# Substitutions in a minibinder against an Actinomycetota BON domain-containing protein

Target sequence, possibly one domain of the protein: MSDMANTAIDDRASAERVREHADELRAAAHEIGVTDVRLLDNGVVVVHSDDPGYRHVIALVGRARDIVGSYVHVITDDVPAAVGAPPL

Starting 65-residue minibinder: SVRETMKEYLLNLIQYVKDRTKDKKAKKFLKKLFKFVKKNRLSEKKLDKYYKKVKSILKKVPANQ

In silico complex, binder last:
């Protein structure tokens, strides 16, 4: 889904690129304190976070950019869009 | 910086939700909010507040988009 035709933001990491860095992304998530890291087919990472604000999500977004080399969008598992994401 | 990452994330989240919601009022709000966040230097506190508003809209969007 993350192809050139589909969004205005075309520097987002593909699911394939994210999977190439799965071990590093899981390690970063562990350090930050988010759990249940999953990946949607469109390259969006899903996590479980007990943080009611943005802090854990922003930390992971920053780390993922450093790890993957491009923007990785992250959502939390408390929204319907996250349903059914398989484990990363 | 943290603030710049928060801004980048919020803009991406707004776009993500705007593309998925079928609520026309929500779409109009999100289009206006996107422009506002993009044009202005918002504090981390304001970025967090808008994050929570956009997140609440996303919670109402059905799965399967």
């Amino acid at each position: 889904m993350s192809d050139m035709a589909n969004t205005a933001i075309d520097d987002r990491a593909s699911a394939e690129r994210v999977r190439e860095h799965a071990d590093e992304l899981r390690a970063a998530a562990h350090e930050i304190g988010v759990t249940d890291v999953r990946l949607l087919d469109n390259g969006v990472v899903v996590v479980h976070s007990d943080d009611p604000g943005y802090r854990h999500v922003i930390a992971l977004v920053g780390r993922a950019r450093d790890i993957v080399g491009s923007y990785v969008h992250v959502i939390t598992d408390d929204v319907p869009a996250a349903v059914g994401a398989p484990p990363l | 910086s943290v603030r710049e990452t928060m801004k980048e994330y919020l803009l991406n989240l707004i776009q993500y939700v705007k593309d998925r919601t079928k609520d026309k009022k929500a779409k109009k709000f999100l289009k206006k909010l996107f422009k506002f966040v993009k044009k202005n230097r918002l504090s981390e506190k304001k970025l967090d507040k808008y994050y929570k508003k956009v997140k609440s809209i996303l919670k109402k969007v059905p799965a399967n988009q």

The site on the target includes a hydrophobic helix face (Val57, Ile58, Val61), the nearby rings of Tyr54, Tyr71 and His73, and a stretch from Thr76 to Ala81 containing the acidic Asp78. The binder's first helix lies across the hydrophobic face and His73, reaching target Ile9 and Arg12. Its third helix runs from target Tyr54 to Val79.

Nothing here is measured in a lab: both the structures and the effect of each substitution are computed. Each variant is built on, and compared with, the current lead, meaning the best design up to that point.

## The Asp78 loop and the surface around His73

K55E reverses the charge of binder Lys55, a third-helix residue that forms a salt bridge with target Asp78, hydrogen-bonds to Thr76 and rests against Val79. The variant gives a predicted loss of affinity. Glu55 keeps none of these contacts and puts a negative charge near Asp78, so repulsion probably compounds the lost attraction. The starting design remains the lead.

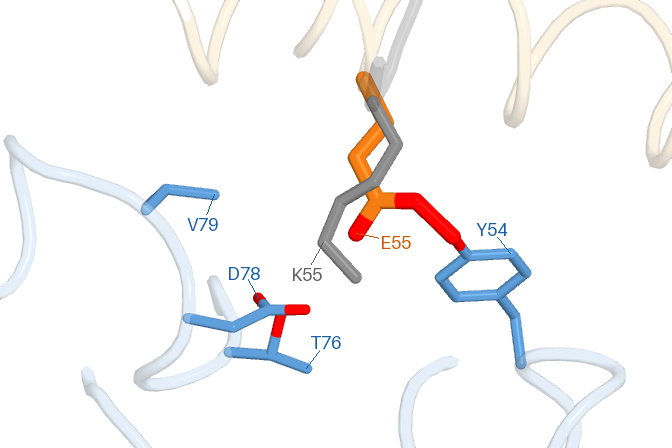
K55E beside target Thr76, Asp78 and Val79, with the old side chain in gray, the new one in orange and target residues in blue. These views use one predicted model apiece and draw its polar contacts as dashes; the text counts only contacts that most of the models share.

N12M replaces binder Asn12, which sits in the first helix against target Ile9 and Tyr71 and hydrogen-bonds to Arg12. Following this substitution, the modelled complex shows essentially unchanged binding. Methionine gives up the hydrogen bond, keeps Ile9 and Tyr71 and adds target Ala8. Extra nonpolar contact may offset the polar loss, and the lead keeps Asn12.

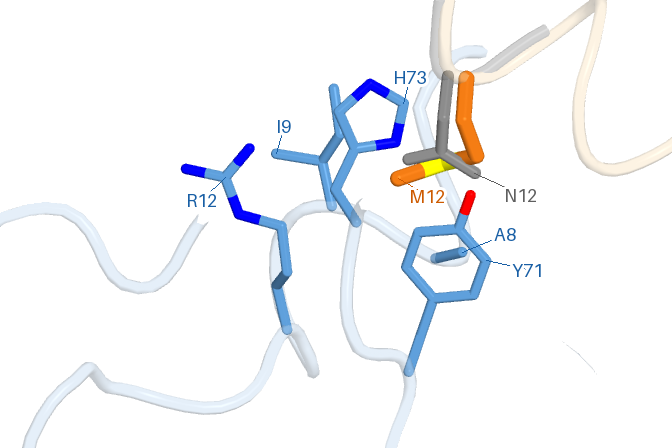
N12M with target Ala8, Ile9, Arg12 and Tyr71.

L13D puts an acid in place of binder Leu13, whose only target contact is His73. In the computational screen, it is predicted to strengthen binding. Asp13 still lies against the histidine and now hydrogen-bonds to it, although binder Tyr16 loses touch with target Ala81. An imidazole ring can donate a hydrogen bond to a carboxylate, which likely makes aspartate the better partner. L13D is carried forward.

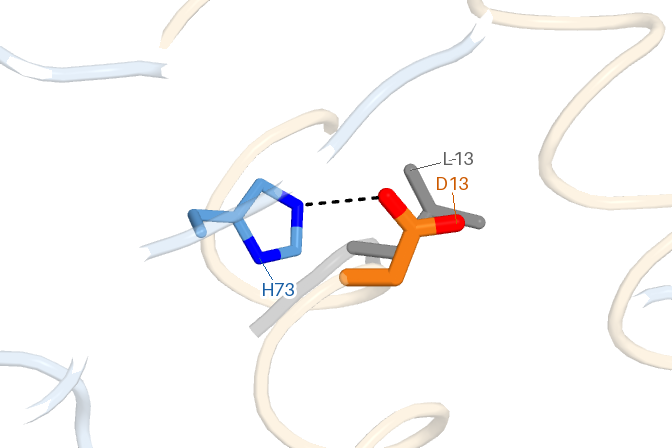
L13D next to target His73.

## The rim near Pro80 and Ile9

K59W swaps binder Lys59, which forms a salt bridge from the third helix to target Asp78, for tryptophan. Predicted affinity falls relative to the current lead. Trp59 touches target Val79 and hydrogen-bonds to the Asp78 backbone, but the charge pair is gone. This variant alone cannot say whether the missing charge or the bulky ring is responsible, and it is set aside.

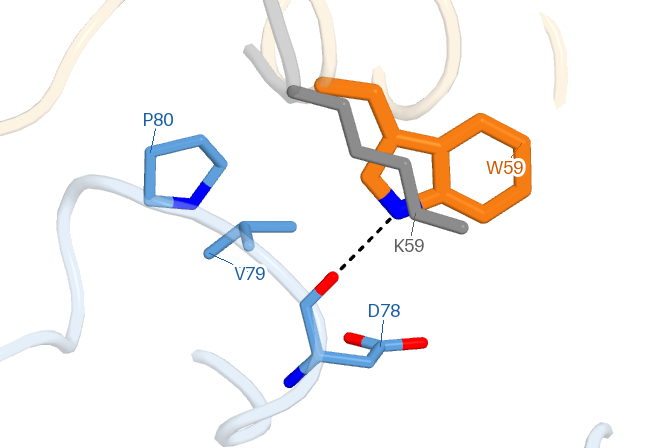
K59W with target Asp78, Val79 and Pro80.

Q15E adds a charge at binder Gln15, a first-helix residue that only grazes target Ala8 and Ile9. With glutamate there, the complex shows about the same computed binding. Glu15 rests on Ile9 without forming a salt bridge, so its charge seems to have little to contribute. Gln15 stays.

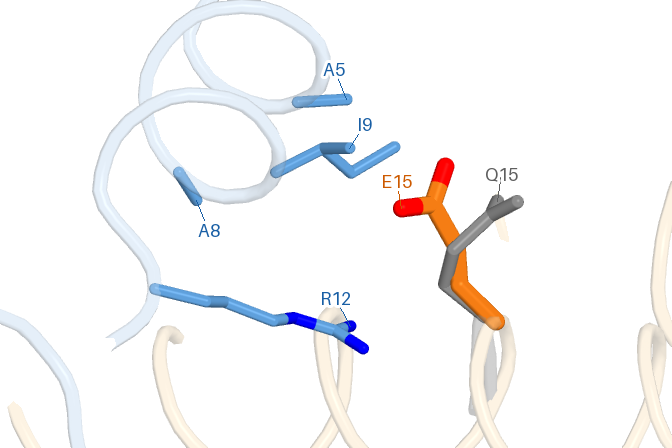
Q15E near target Ala8, Ile9 and Arg12.

A63K lengthens binder Ala63, which sits in the C-terminal loop against target Pro80. It is predicted to leave binding about where it was. Lys63 keeps Pro80, reaches target Val83 and hydrogen-bonds to that residue's backbone. Such peripheral contacts may only just repay the cost of ordering a flexible side chain, and the substitution is not kept.

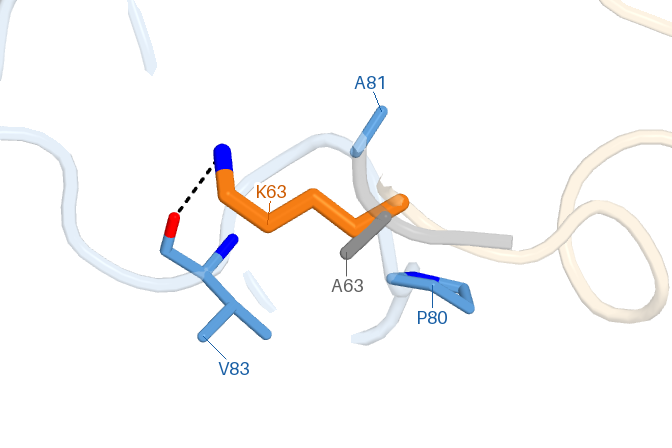
A63K with target Pro80, Ala81 and Val83.

## The hydrophobic helix face and the Val79–Pro80 edge

Y9D removes the ring of binder Tyr9, which extends from the first helix to target Tyr54, Val57, Ile58, Val61 and His73 and hydrogen-bonds to the Val74 backbone. The variant comes out level with the current lead in predicted affinity. Asp9 hydrogen-bonds to target Tyr54 and Tyr71 while still touching Ile58 and Val61. Binder Leu10, through its backbone, and Asp48 also gain hydrogen bonds with Tyr54, while binder Asp13 loses its packing against His73. The new polar network plausibly compensates for the ring, but the lead retains Tyr9.

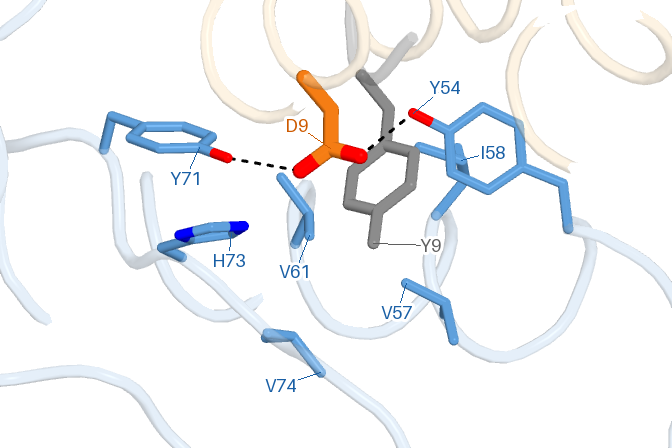
Y9D among target Tyr54, Ile58, Val61, Tyr71 and His73.

P62F changes binder Pro62, a loop residue that just brushes target Pro80. Following the substitution, the modelled complex shows severely impaired binding. Phe62 does settle against Pro80, but binder Ala63 loses its own contact there. That exchange hardly explains so large a drop; perhaps proline's restricted backbone holds the tail in a useful shape. Pro62 stays.

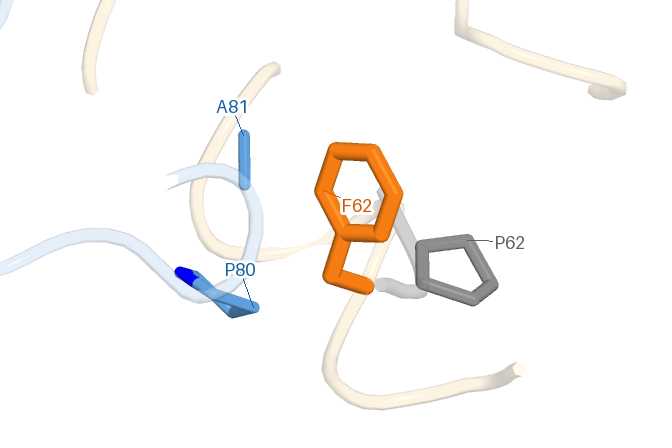
P62F beside target Pro80 and Ala81.

Y9M returns to binder Tyr9, with its broad contact across the target helix and its hydrogen bond to the Val74 backbone. The screen predicts roughly unchanged binding. Met9 touches only target Ile58 and Val61, and neighboring contacts shift: binder Lys52, for example, meets target Tyr54 as binder Met6 leaves it. Together with Y9D, this suggests that a residue with many contacts can still be replaceable when its surroundings adjust. The lead is unchanged.

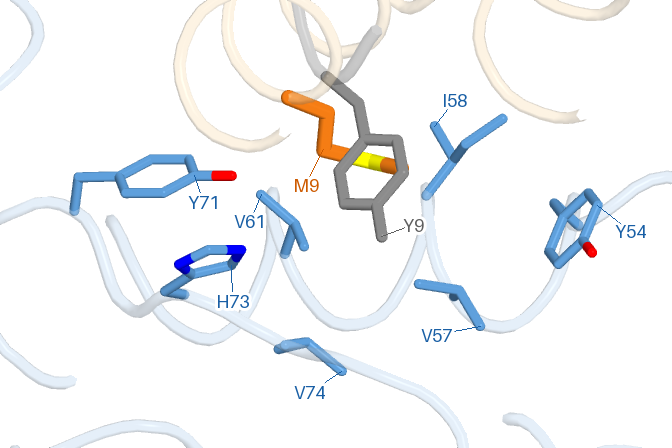
Y9M among target Tyr54, Val57, Ile58, Val61 and Val74.

K59L puts an aliphatic side chain at binder Lys59, the salt-bridge partner of target Asp78. The result is parity in predicted affinity. Leu59 trades the charge pair for contact with target Val79. Since this salt bridge can be given up, the penalty for K59W more likely reflects tryptophan's size or shape. Lys59 remains in the lead.

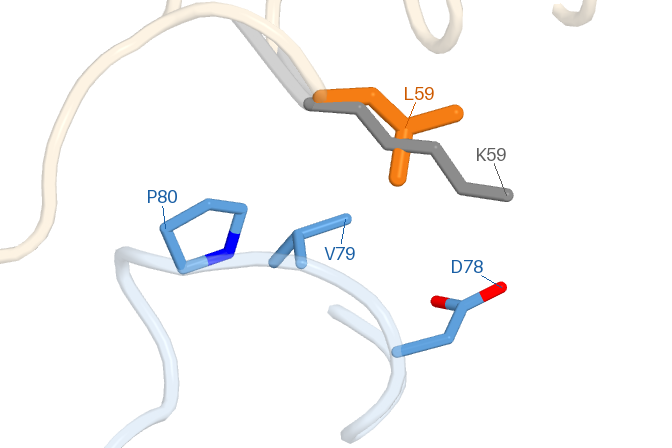
K59L with target Asp78, Val79 and Pro80.

L58Y enlarges binder Leu58, which leans from the third helix onto target Val79. After this change, the complex shows weaker computed binding. Tyr58 keeps Val79 and adds target Ile75 and Ala81, so the contacts alone do not account for the loss. A rigid ring with a polar hydroxyl may fit this nonpolar patch less comfortably than leucine, which is retained.

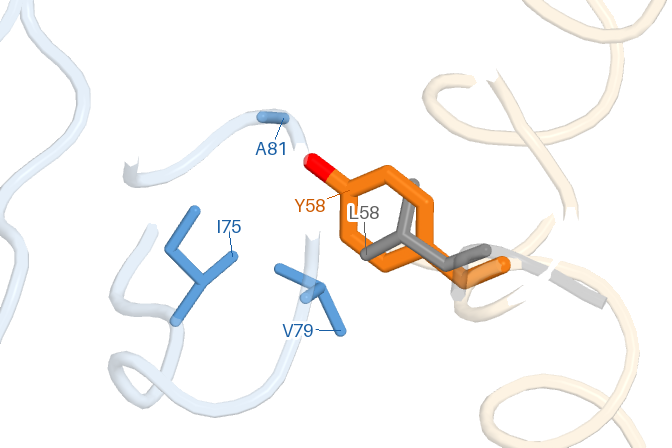
L58Y against target Ile75, Val79 and Ala81.

## The third helix at target Tyr54

E44N neutralizes binder Glu44, which forms a salt bridge with target Arg55. The substitution is predicted to strengthen binding. Asn44 loses that bridge and only skims target Tyr54; meanwhile binder Tyr51 gains contact with target Gly53, and binder Tyr9 loses Tyr54. These contacts offer no clear explanation, though releasing the charge pair might let the third helix seat differently. E44N joins L13D in the current lead.

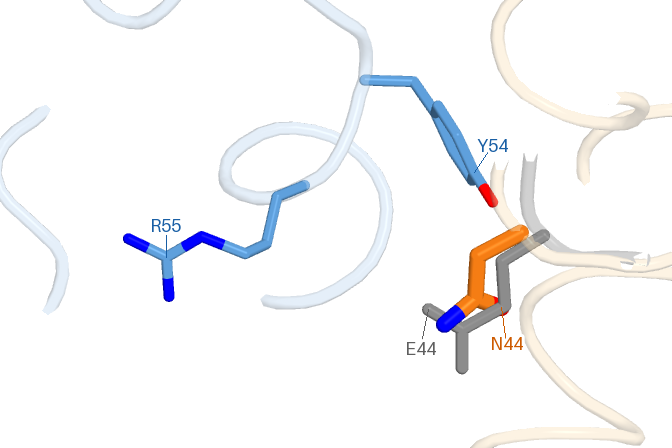
E44N near target Tyr54 and Arg55.

Y51M replaces binder Tyr51, which now lies against target Gly53 and Tyr54. The variant gives a predicted affinity gain. Met51 stays against Tyr54 and makes a backbone hydrogen bond to it. Binder Tyr9 regains target Tyr54 and binder Tyr16 regains Ala81, while binder Met6 and Asp48 lose contact with Tyr54. A slimmer, more flexible side chain probably lets both helices fit better around that ring. Y51M is carried forward.

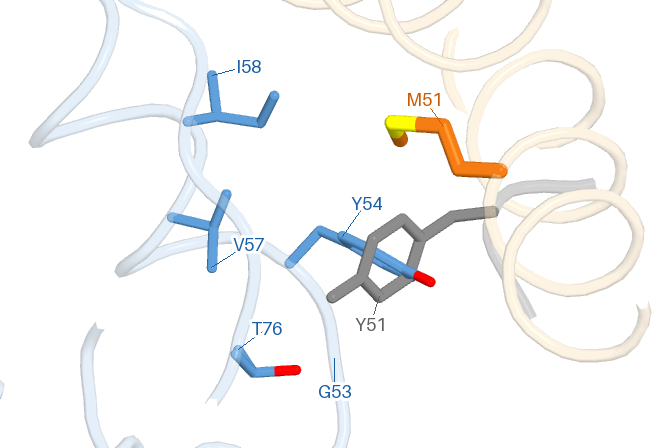
Y51M with target Gly53, Tyr54, Val57 and Ile58.

## The first helix at target Arg65 and His73

E8Q takes the charge off binder Glu8, which forms a salt bridge with target Arg65 and touches Met4 and Tyr71. Following the substitution, modelled binding is much the same. Gln8 keeps Tyr71 and hydrogen-bonds to Arg65, as binder Thr5 now does too. Neutral hydrogen bonds may stand in for the bridge, or the bridge may be worth little. Glu8 stays.

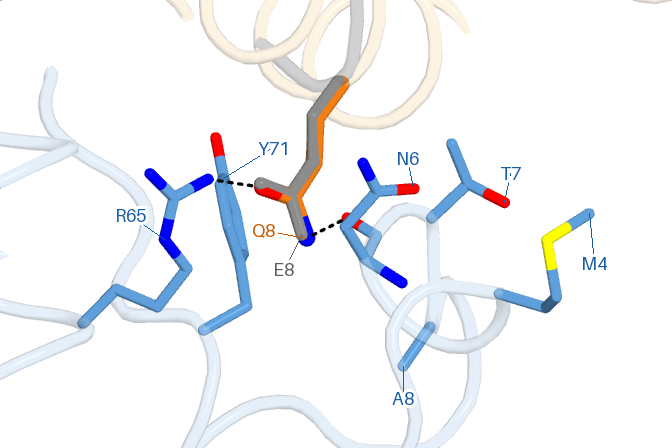
E8Q with target Met4, Arg65 and Tyr71.

E8A trims the same binder glutamate, the partner of target Arg65, Met4 and Tyr71, to a methyl group. It is predicted to leave binding essentially unchanged. The alanine touches only target Ala5, which favors the idea that the Arg65 bridge adds little overall, as is common when water competes for the charges. The current lead stands.

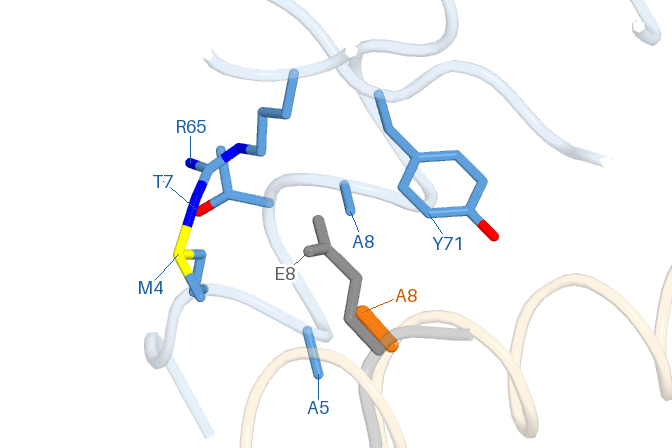
E8A with target Met4, Ala5, Arg65 and Tyr71.

D13V places a branched, nonpolar side chain at binder Asp13, which touches and hydrogen-bonds to target His73. The variant shows a large loss of predicted affinity. Val13 scarcely reaches the histidine, and binder Tyr16 loses contact with target Val44. Valine seems to supply neither aspartate's hydrogen bond nor the original leucine's reach, and its beta branching may also suit the helix poorly. Asp13 is retained.

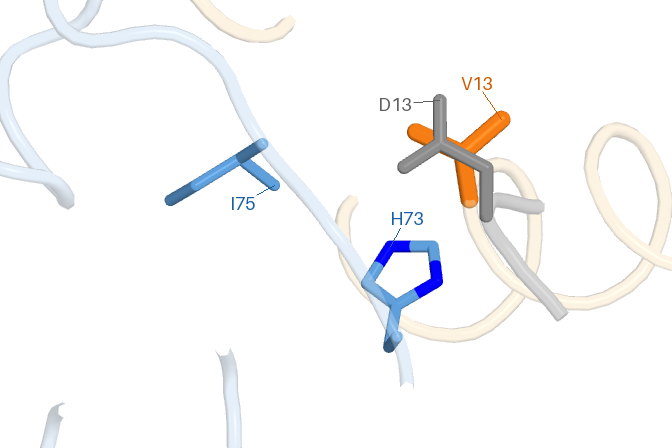
D13V beside target His73 and Ile75.

## The whole interface

The best design carries L13D, E44N and Y51M. It is predicted to bind far better than the starting design, and its interface is modelled with confidence.

Final sequence: SVRETMKEYLLNDIQYVKDRTKDKKAKKFLKKLFKFVKKNRLSNKKLDKYMKKVKSILKKVPANQ

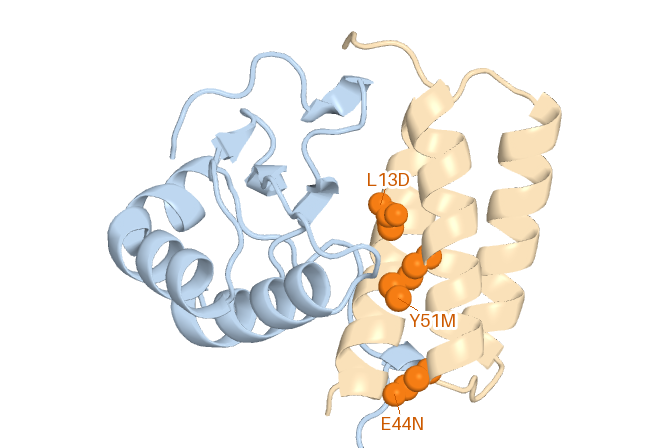
The final complex, with the target in pale blue, the binder in pale orange and the side chains from L13D, E44N and Y51M as orange spheres.

The predictions favor a binder with two well-matched polar contacts: an aspartate at position 13 that hydrogen-bonds to target His73, and a lysine at 55 facing target Asp78 and Thr76. Near target Tyr54, they prefer flexible methionine to tyrosine at binder position 51, and neutral asparagine to glutamate at 44. Binder Thr5, Met6 and Tyr16 cover hydrophobic target surface in the model, although no variant tests them.

Binder positions 8, 9, 12, 15 and 63 tolerate the substitutions tried, and 59 accepts leucine as well as lysine. The predictions argue against an acid at 55, valine at 13, phenylalanine in place of Pro62, and large aromatic rings at 58 or 59 beside target Val79, even where those rings add contacts.